# Side-chain recognition between a nanobody and acylphosphatase

The target, an acylphosphatase from Bacteroidota: MKHLNIIITGKVQGVGFRETTKIIANQMMVTGFVRNEKDGSVYIEAEGENVFLEEFVNWCHEGPDRSRVENVAVSDGEVKNYRNFEILRK

The starting binder, a 118-residue nanobody: QWQLVESGGGLVQAGGSLRLSCTASGFTVEDYAGGWYRQTAGNEREWVAFIRKSGSPHYADSVKGRFTISRDNAKNTVYLQMNSLKPEDTAVYYCAAFLLTRPPTFHWGQGTPVTVSS

The predicted pose of the binder on its target:
Amino acid sequence: MKHLNIIITGKVQGVGFRETTKIIANQMMVTGFVRNEKDGSVYIEAEGENVFLEEFVNWCHEGPDRSRVENVAVSDGEVKNYRNFEILRK
Amino acid sequence: QWQLVESGGGLVQAGGSLRLSCTASGFTVEDYAGGWYRQTAGNEREWVAFIRKSGSPHYADSVKGRFTISRDNAKNTVYLQMNSLKPEDTAVYYCAAFLLTRPPTFHWGQGTPVTVSS
């Protein structure tokens, strides 16, 4: 069980990023949340097993069809034991 | 059209072995990452073993050293060899395959029950 903080920049808002991310997280047993940030980035906290978090981060580099991901910044954090994966409003 | 069919489950005494098979139709398992999951009554589904597209195997700590995941691309089949079985391994075992593309593709089997008696 690990916790990742993920910042995704590029053309990543208004393109279905949050919705697609939730679908993938649920399939990969990843918990946490995704939200849009005021600076145009997408912020994610993700918790799960290492192998699934690696596949999840690989997805973040791709993004949905209408997106253009320029950078994915990943850092470790303390496990918070999220119970589901949610789309958050600011 | 796209299916994963599990087989090889059943009743076995503790210390015994079973081999589960997961055969795909409608898609090629070599192109997907995937693996085996299990679920006991009243609990959430848990990961057991995972095989990357590259063929690299990974295991949950509870089964490491006892279970082996493998893939036979010619038979379009993923296997789970389960040795030194314990009553705690009693569950319904599900096969899954994932391709995280645009759009993502996920396939789940219907499950095969395994009962390990003491």
């Amino acid at each position: 069980m690990k916790h990742l903080n993920i910042i995704i920049t590029g053309k990543v808002q208004g393109v279905g990023f949050r919705e697609t991310t939730k679908i993938i997280a649920n399939q990969m047993m990843v918990t946490g949340f995704v939200r849009n940030e005021k600076d145009g980035s997408v912020y994610i906290e993700a918790e799960g097993e290492n192998v699934f978090l690696e596949e999840f981060v690989n997805w973040c580099h791709e993004g949905p069809d209408r997106s253009r991901v320029e950078n994915v910044a990943v850092s470790d954090g303390e496990v918070k034991n999220y119970r589901n994966f949610e789309i958050l409003r600011k | 059209q796209w299916q994963l069919v599990e087989s090889g489950g059943g009743l076995v005494q503790a210390g015994g072995s079973l081999r589960l098979s997961c055969t795909a139709s409608g898609f090629t398992v070599e192109d997907y990452a995937g693996g085996w999951y299990r679920q006991t009554a009243g609990n959430e589904r848990e990961w057991v073993a995972f095989i990357r597209k590259s063929g690299s195997p990974h295991y949950a700590d509870s089964v490491k050293g006892r279970f082996t995941i493998s893939r036979d691309n010619a038979k379009n089949t993923v296997y789970l060899q389960m040795n030194s079985l314990k009553p705690e391994d009693t569950a319904v075992y599900y096969c899954a395959a994932f391709l995280l593309t645009r759009p993502p593709t996920f396939h789940w089997g219907q499950g095969t029950p395994v009962t390990v008696s003491s």

Residues are numbered sequentially along each chain, not by an antibody convention. All structures here are predicted, and every outcome is computed from their interfaces rather than measured.

## The site

The site is mostly helical. Target Ile24, Met28, Met29, Val51 and Phe52 offer nonpolar surface, target Glu54 and Glu55 add negative charge, and a helix ending near Glu62 leads into the loop from Gly63 to Ser67.

In the starting binder, framework residues Tyr37, Arg45 and Trp47 cover the region around target Met29 and Phe52. In CDR2, Phe50 and His58 meet target Val51, while Arg52 pairs with Glu54 and Glu55. In CDR3, Leu100, Pro104 and Phe106 gather around target Ile24, and Arg102 reaches the target loop.

Each candidate is made from, and compared with, the working design, meaning the best so far.

## Candidate 1: R102Q

R102Q, placed in the starting design, shifts predicted binding unfavorably. Binder Arg102 hydrogen-bonds to the backbone of target Glu62 and Gly63 and rests against Pro64 and Asp65. Glutamine is shorter and uncharged, but the variant cannot be placed reliably on the target, so its contacts are unknown. The starting design stays.

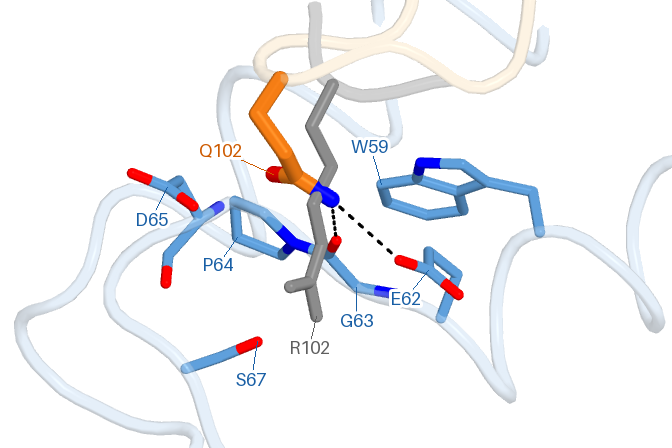
R102Q, with the old side chain in gray, the new one in orange, and target residues including Glu62, Gly63, Pro64 and Asp65 in blue. Only one of the repeated predictions is pictured each time, with dashes for its possible hydrogen bonds; some don't hold up in repeat predictions, and the text doesn't count them.

## Candidate 2: P103R

The P103R variant is predicted to engage the target far more strongly than the working design does. Binder Pro103, in CDR3, has no steady partner, whereas arginine lies against target Asp65 and forms a salt bridge with it.

Its neighbors change too. The backbone of binder Thr101 gains a hydrogen bond to target Trp59. Binder Arg102 trades its bond to the target backbone at Gly63 for one at Pro64, and pairs its own backbone with that of Asp65. Both the added charge and release from proline's rigid ring plausibly help the loops fit together. P103R is carried forward.

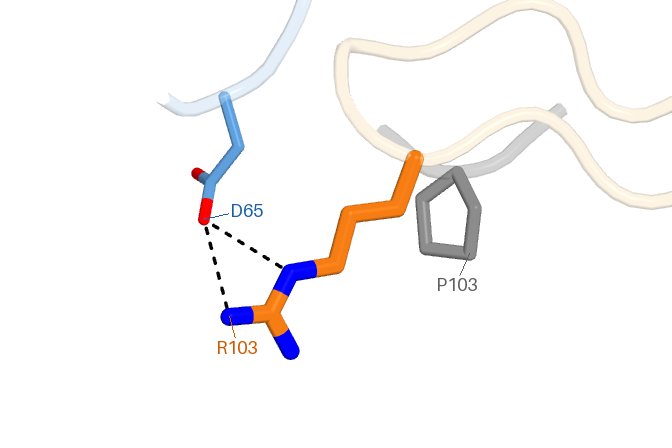
P103R beside target Asp65.

## Candidate 3: L100F and T101W

The computed effect of L100F with T101W is strongly unfavorable for binding. In CDR3, Leu100 touches target Ile24 and Met28, while Thr101 bonds through its backbone to Trp59. Adjacent aromatic rings may crowd this stretch, but no dependable arrangement emerges to show it, and neither mutation can be blamed alone. Both are dropped.

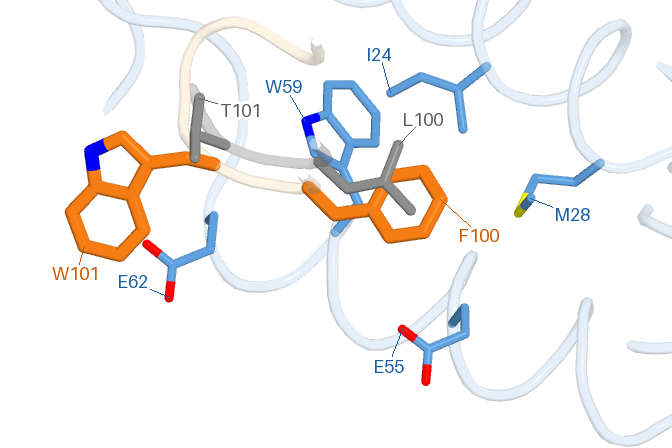
L100F and T101W with target Ile24, Met28, Glu55, Trp59 and Glu62.

## Candidate 4: L100Y

Carrying L100Y, the nanobody is expected to be a much weaker binder than the working design. Tyrosine keeps leucine's contact with target Met28 but loses Ile24, and binder Phe50 and Phe98 both lose touch with Met28. A long, rigid ring with a polar tip apparently fits this nonpolar patch poorly and disturbs the surrounding packing. Leu100 stays.

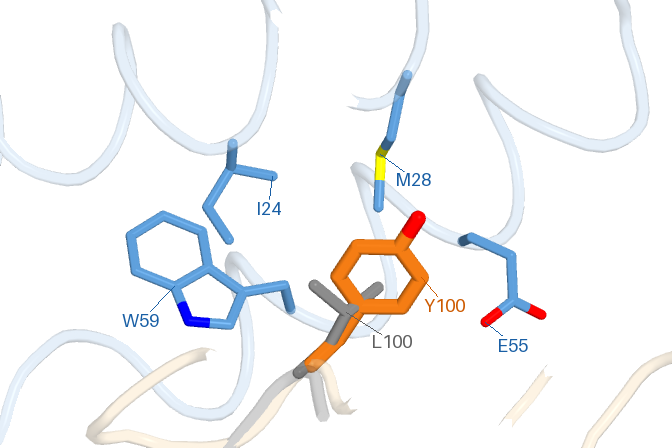
L100Y among target Ile24, Met28, Glu55 and Trp59.

## Candidate 5: R52G and F98N

Predicted binding under R52G and F98N is severely impaired. Glycine removes the CDR2 side chain that forms salt bridges with target Glu54 and Glu55, and asparagine puts a polar amide where a CDR3 ring covers target Met28. Either loss could matter, and the variant's position on the target is too uncertain to say more. Neither is kept.

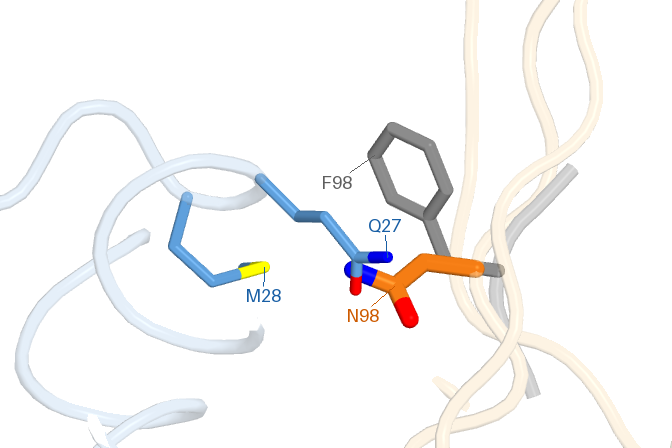
F98N beside target Gln27 and Met28.

## Candidate 6: R102H

If we introduce R102H, modelled binding holds about steady. Binder Arg102 now hydrogen-bonds to the target backbone at Glu62, Pro64, Asp65 and Ser67. Histidine instead bonds to Glu62 and the Gly63 backbone and rests against Glu62, while keeping the packing on Pro64 and Asp65 and the backbone pairing with Asp65. One polar network seems to substitute for another. With no clear gain, Arg102 remains.

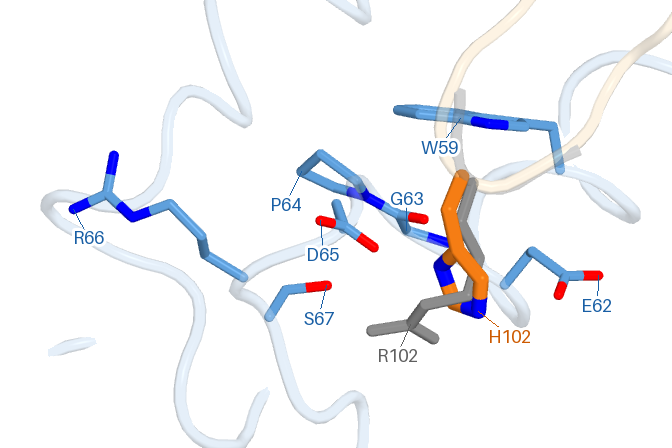
R102H with target Trp59 and the segment from Glu62 to Ser67.

## Candidate 7: F50W and L100V

Placed in the working design, F50W and L100V shift computed binding unfavorably. Binder Phe50, in CDR2, touches target Met28, Val51, Phe52 and Glu55, but the larger tryptophan retains only Val51 and Phe52. Binder Val100 meets target Trp59 in place of Ile24 and Met28.

Elsewhere, binder Arg102 loses its backbone pairing with target Asp65, and binder Phe106 leaves target Ile23. Both mutations preserve nonpolar character, which suggests that shape matters too, though their effects cannot be separated. The pair is set aside.

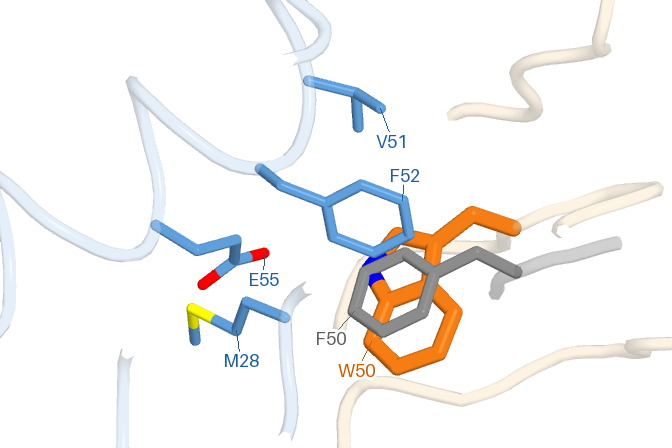
F50W with target Met28, Val51, Phe52 and Glu55.

## Candidate 8: L100I and R103G

The variant with L100I and R103G is predicted to engage the target far less strongly. Binder Ile100 keeps target Met28 and exchanges Ile24 for Trp59. Binder Gly103 only grazes target Asp65, so the salt bridge disappears, as does the backbone pairing between binder Arg102 and Asp65. Candidate 2 makes the loss of arginine a likely cause, although isoleucine may contribute. The working design is unchanged.

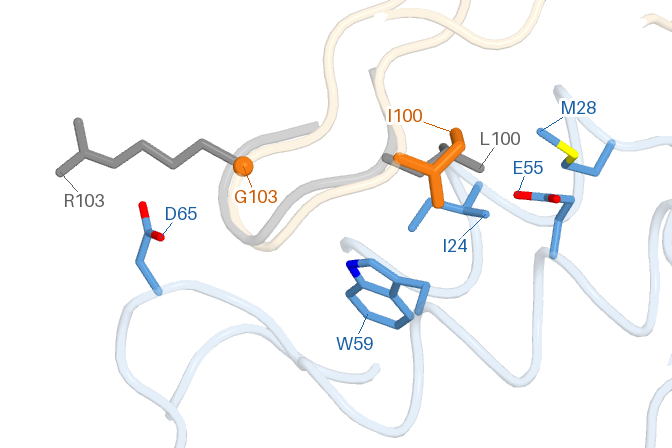
L100I and R103G with target Ile24, Met28, Trp59 and Asp65.

## Candidate 9: R102Y

For R102Y, the predicted effect on binding is unfavorable. Tyrosine lies against target Glu62, Pro64 and Asp65, and its backbone bonds to Glu62 and Asp65. Arginine's hydrogen bonds to target Pro64 and Ser67 are gone, and binder Phe50 loses target Met28. The larger ring seems to compensate less well than histidine does. Arg102 is retained.

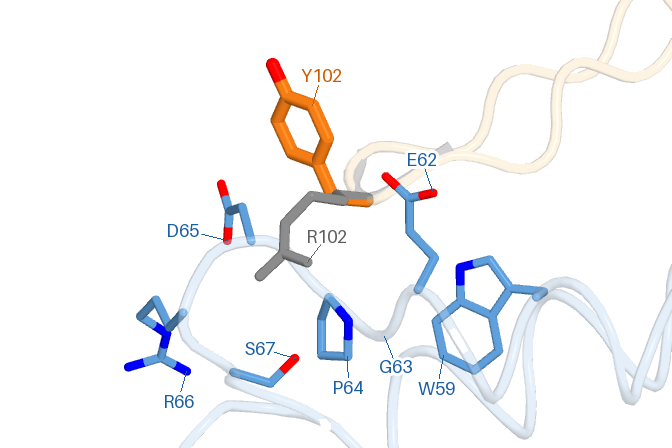
R102Y near target Glu62, Pro64, Asp65 and Ser67.

## Candidate 10: F98D and R103N

With F98D and R103N, the nanobody is expected to bind much more weakly. Aspartate puts a charge where binder Phe98 covers nonpolar target Met28, and asparagine lacks the charge that pairs binder Arg103 with target Asp65. Both also make CDR3 more negative near an acidic site. These are chemical inferences, since the prediction settles on no trustworthy complex. Both mutations are discarded.

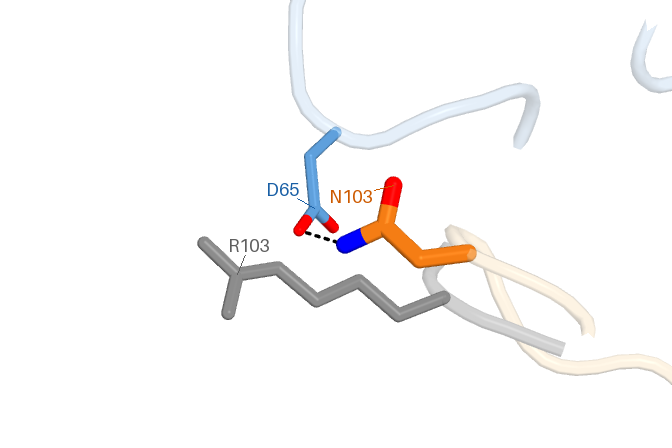
R103N beside target Asp65.

## Candidate 11: P104W and F106V

Under P104W and F106V, modelled binding is greatly impaired. Binder Pro104 and Phe106, in CDR3, together cover target Thr20, Ile23, Ile24 and Gln27 along one helix. The new tryptophan reaches Ile24, Met28 and Trp59 and hydrogen-bonds to Gln27, while valine touches only Gln27.

Hydrogen bonds from binder Thr101, Arg102 and Trp108 to target Trp59, Asp65 and Gln27, respectively, are lost. The new local contacts may therefore come at the cost of how the whole loop sits. Neither mutation is carried forward.

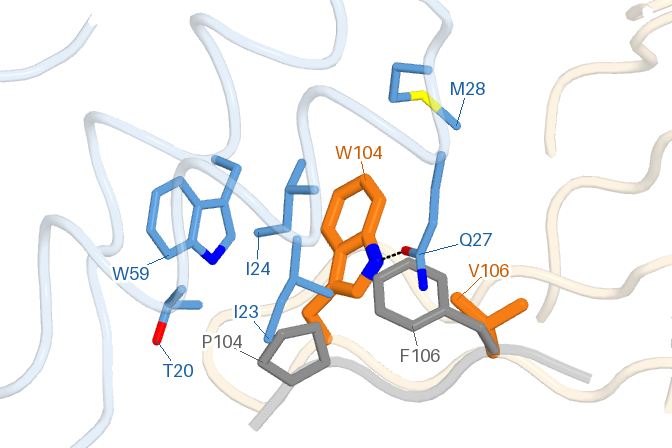
P104W and F106V with target Thr20, Ile23, Ile24, Gln27, Met28 and Trp59.

## Candidate 12: R52M and T101N

If we introduce R52M and T101N, the prediction is looser binding. Binder Met52 rests against target Val51 and Glu55 without arginine's salt bridges, and binder Phe50 loses Glu55. Binder Asn101 preserves the backbone hydrogen bond to target Trp59. The visible changes point toward lost polar contact with the glutamates, though a cost from T101N cannot be excluded. The pair is dropped.

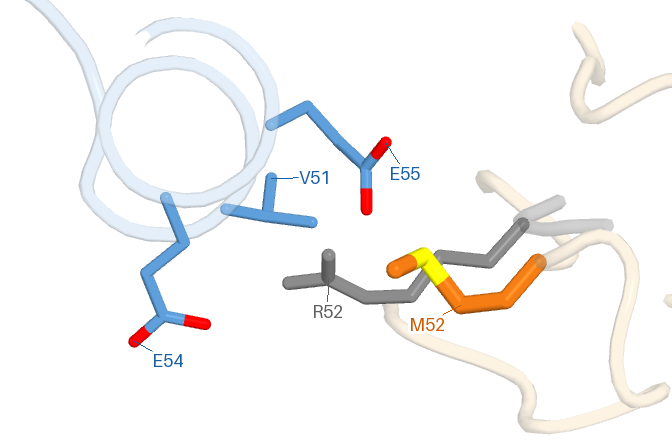
R52M with target Val51, Glu54 and Glu55.

## Candidate 13: T101F and R102K

T101F and R102K together move predicted binding in an unfavorable direction. Binder Phe101 keeps the backbone bond to target Trp59 and adds contact with Glu62. Binder Lys102 retains the positive charge, the packing and the backbone pairing with target Asp65, but lacks arginine's other bonds to the target backbone. Either that loss or the added bulk at 101 could be responsible. The working design stands.

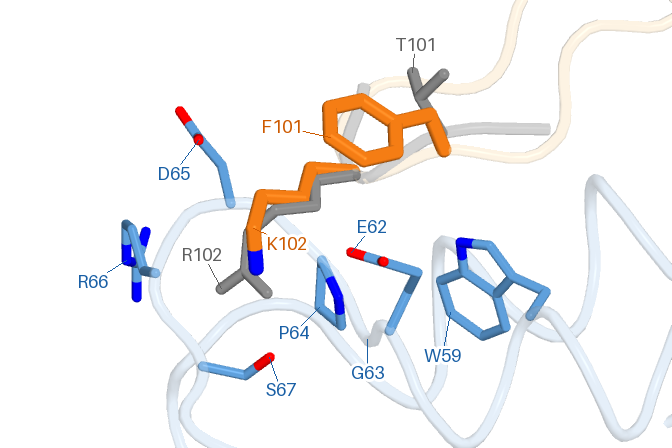
R102K and T101F with target Trp59, Glu62, Pro64 and Asp65.

## Candidate 14: R52Q and R102S

The variant with R52Q and R102S is predicted to engage the target more strongly than the working design does. Binder Gln52 replaces the salt bridges with a hydrogen bond to target Glu55 and contact with Val51. Binder Ser102 sits against target Glu62, Pro64 and Asp65, keeping the backbone pairing with Asp65 but giving up arginine's other hydrogen bonds. Binder Phe50 loses target Met28.

These contacts do not readily explain the gain, and neither mutation is tested alone. Both enter the working design.

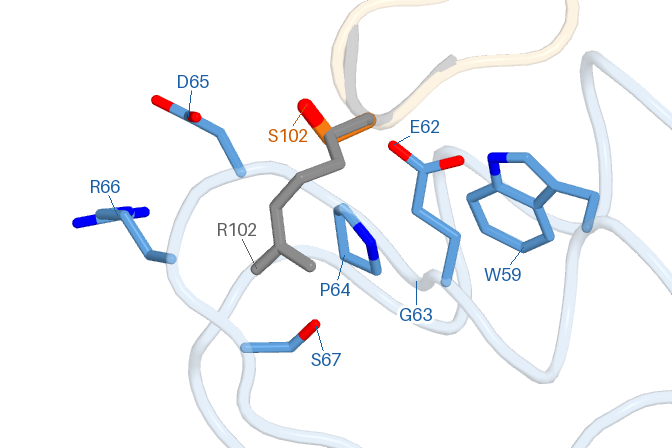
R102S near target Glu62, Pro64, Asp65 and Ser67.

## Candidate 15: E30R

The computed effect of E30R is roughly neutral for binding. Neither glutamate nor arginine at this CDR1 position makes a lasting contact with the target. Positive charge without a partner appears to offer little, even against an acidic site. Binder Glu30 stays.

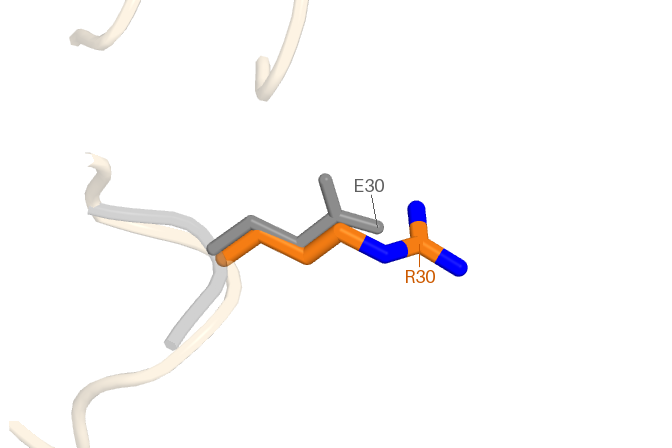
E30R, with no target residue close enough to be drawn.

## Candidate 16: Q52Y

Carrying Q52Y, the nanobody is predicted to be a far weaker binder. Tyrosine touches target Val51 and Glu55 and hydrogen-bonds to Glu54, whereas glutamine bonds to Glu55. Binder Leu100 gains contact with target Ile24 and Trp59. Ring bulk or the lost bond to Glu55 may be costly, but the contacts do not account for so large a drop. Gln52 is kept.

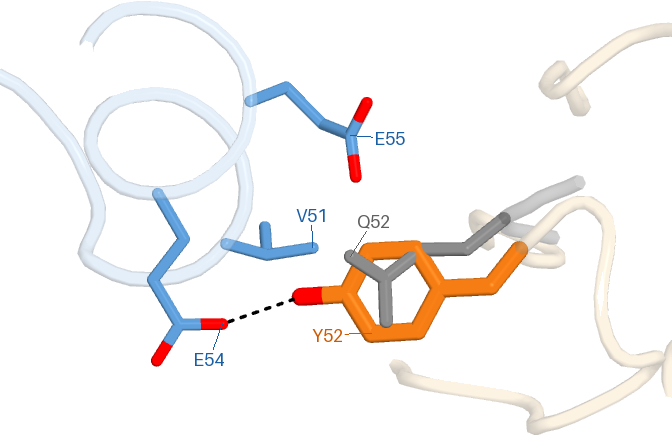
Q52Y with target Val51, Glu54 and Glu55.

## Candidate 17: G34F and S102R

If we introduce G34F and S102R, we see tighter predicted binding. Binder position 34, in CDR1, has no steady target contact as either glycine or phenylalanine. The restored Arg102 keeps serine's backbone pairing with target Asp65, adds a salt bridge to it, and bonds to the backbone of Glu62, Pro64 and Ser67.

Binder Trp47 gains target Val51, and binder Leu100 gains target Ile24 while losing Met28. Phe34 might act indirectly through packing within the nanobody, but its share cannot be separated from arginine's. Both mutations are carried forward.

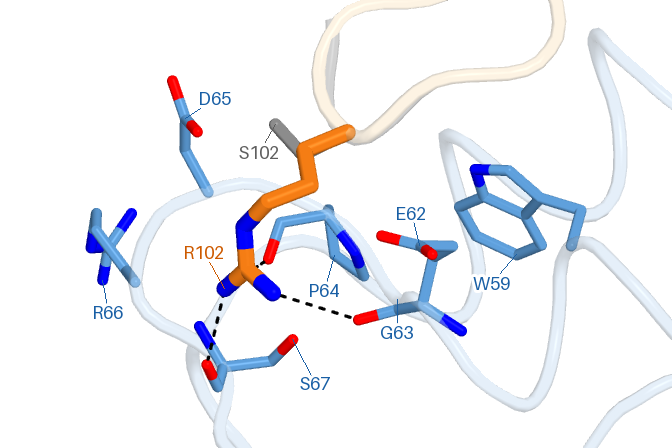
S102R near target Glu62, Pro64, Asp65 and Ser67.

## The resulting design

The highest-ranked sequence of the series: QWQLVESGGGLVQAGGSLRLSCTASGFTVEDYAFGWYRQTAGNEREWVAFIQKSGSPHYADSVKGRFTISRDNAKNTVYLQMNSLKPEDTAVYYCAAFLLTRRPTFHWGQGTPVTVSS

It differs from the start by G34F, R52Q and P103R, with position 102 back at arginine. Its interface is modelled with confidence, and its predicted binding is far better than that of the start.

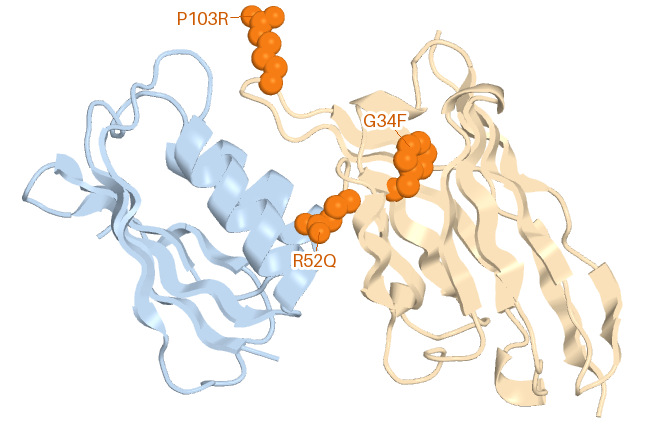
The whole final complex, with the target in pale blue, the binder in pale orange, and side chains that differ from the start as orange spheres.

## What this target wants from a binder

At the target loop, the predictions favor arginine at binder position 103, paired with target Asp65. This is the only gain traced to a single mutation, and it comes with backbone hydrogen bonds from binder positions 101 and 102. Position 102 is more permissive: histidine matches arginine, and serine appears in an improved pair, though glutamine and tyrosine each fare worse.

Along the target helices, the predictions favor keeping binder Phe50, Phe98, Leu100, Pro104 and Phe106 as a fitted nonpolar surface. Only Leu100 is tested alone, so the case for the others rests on paired mutations. Binder Tyr37, Trp47, His58 and Trp108 also contribute contacts but are never varied. At binder position 52, the best designs carry glutamine, which bonds to target Glu55 without needing a charge. Phe34 accompanies the best result, with its role unresolved.

The predictions disfavor tyrosine at binder positions 52 and 100, along with combinations that remove Arg103, make position 98 polar or reshape the nonpolar residues facing the helices.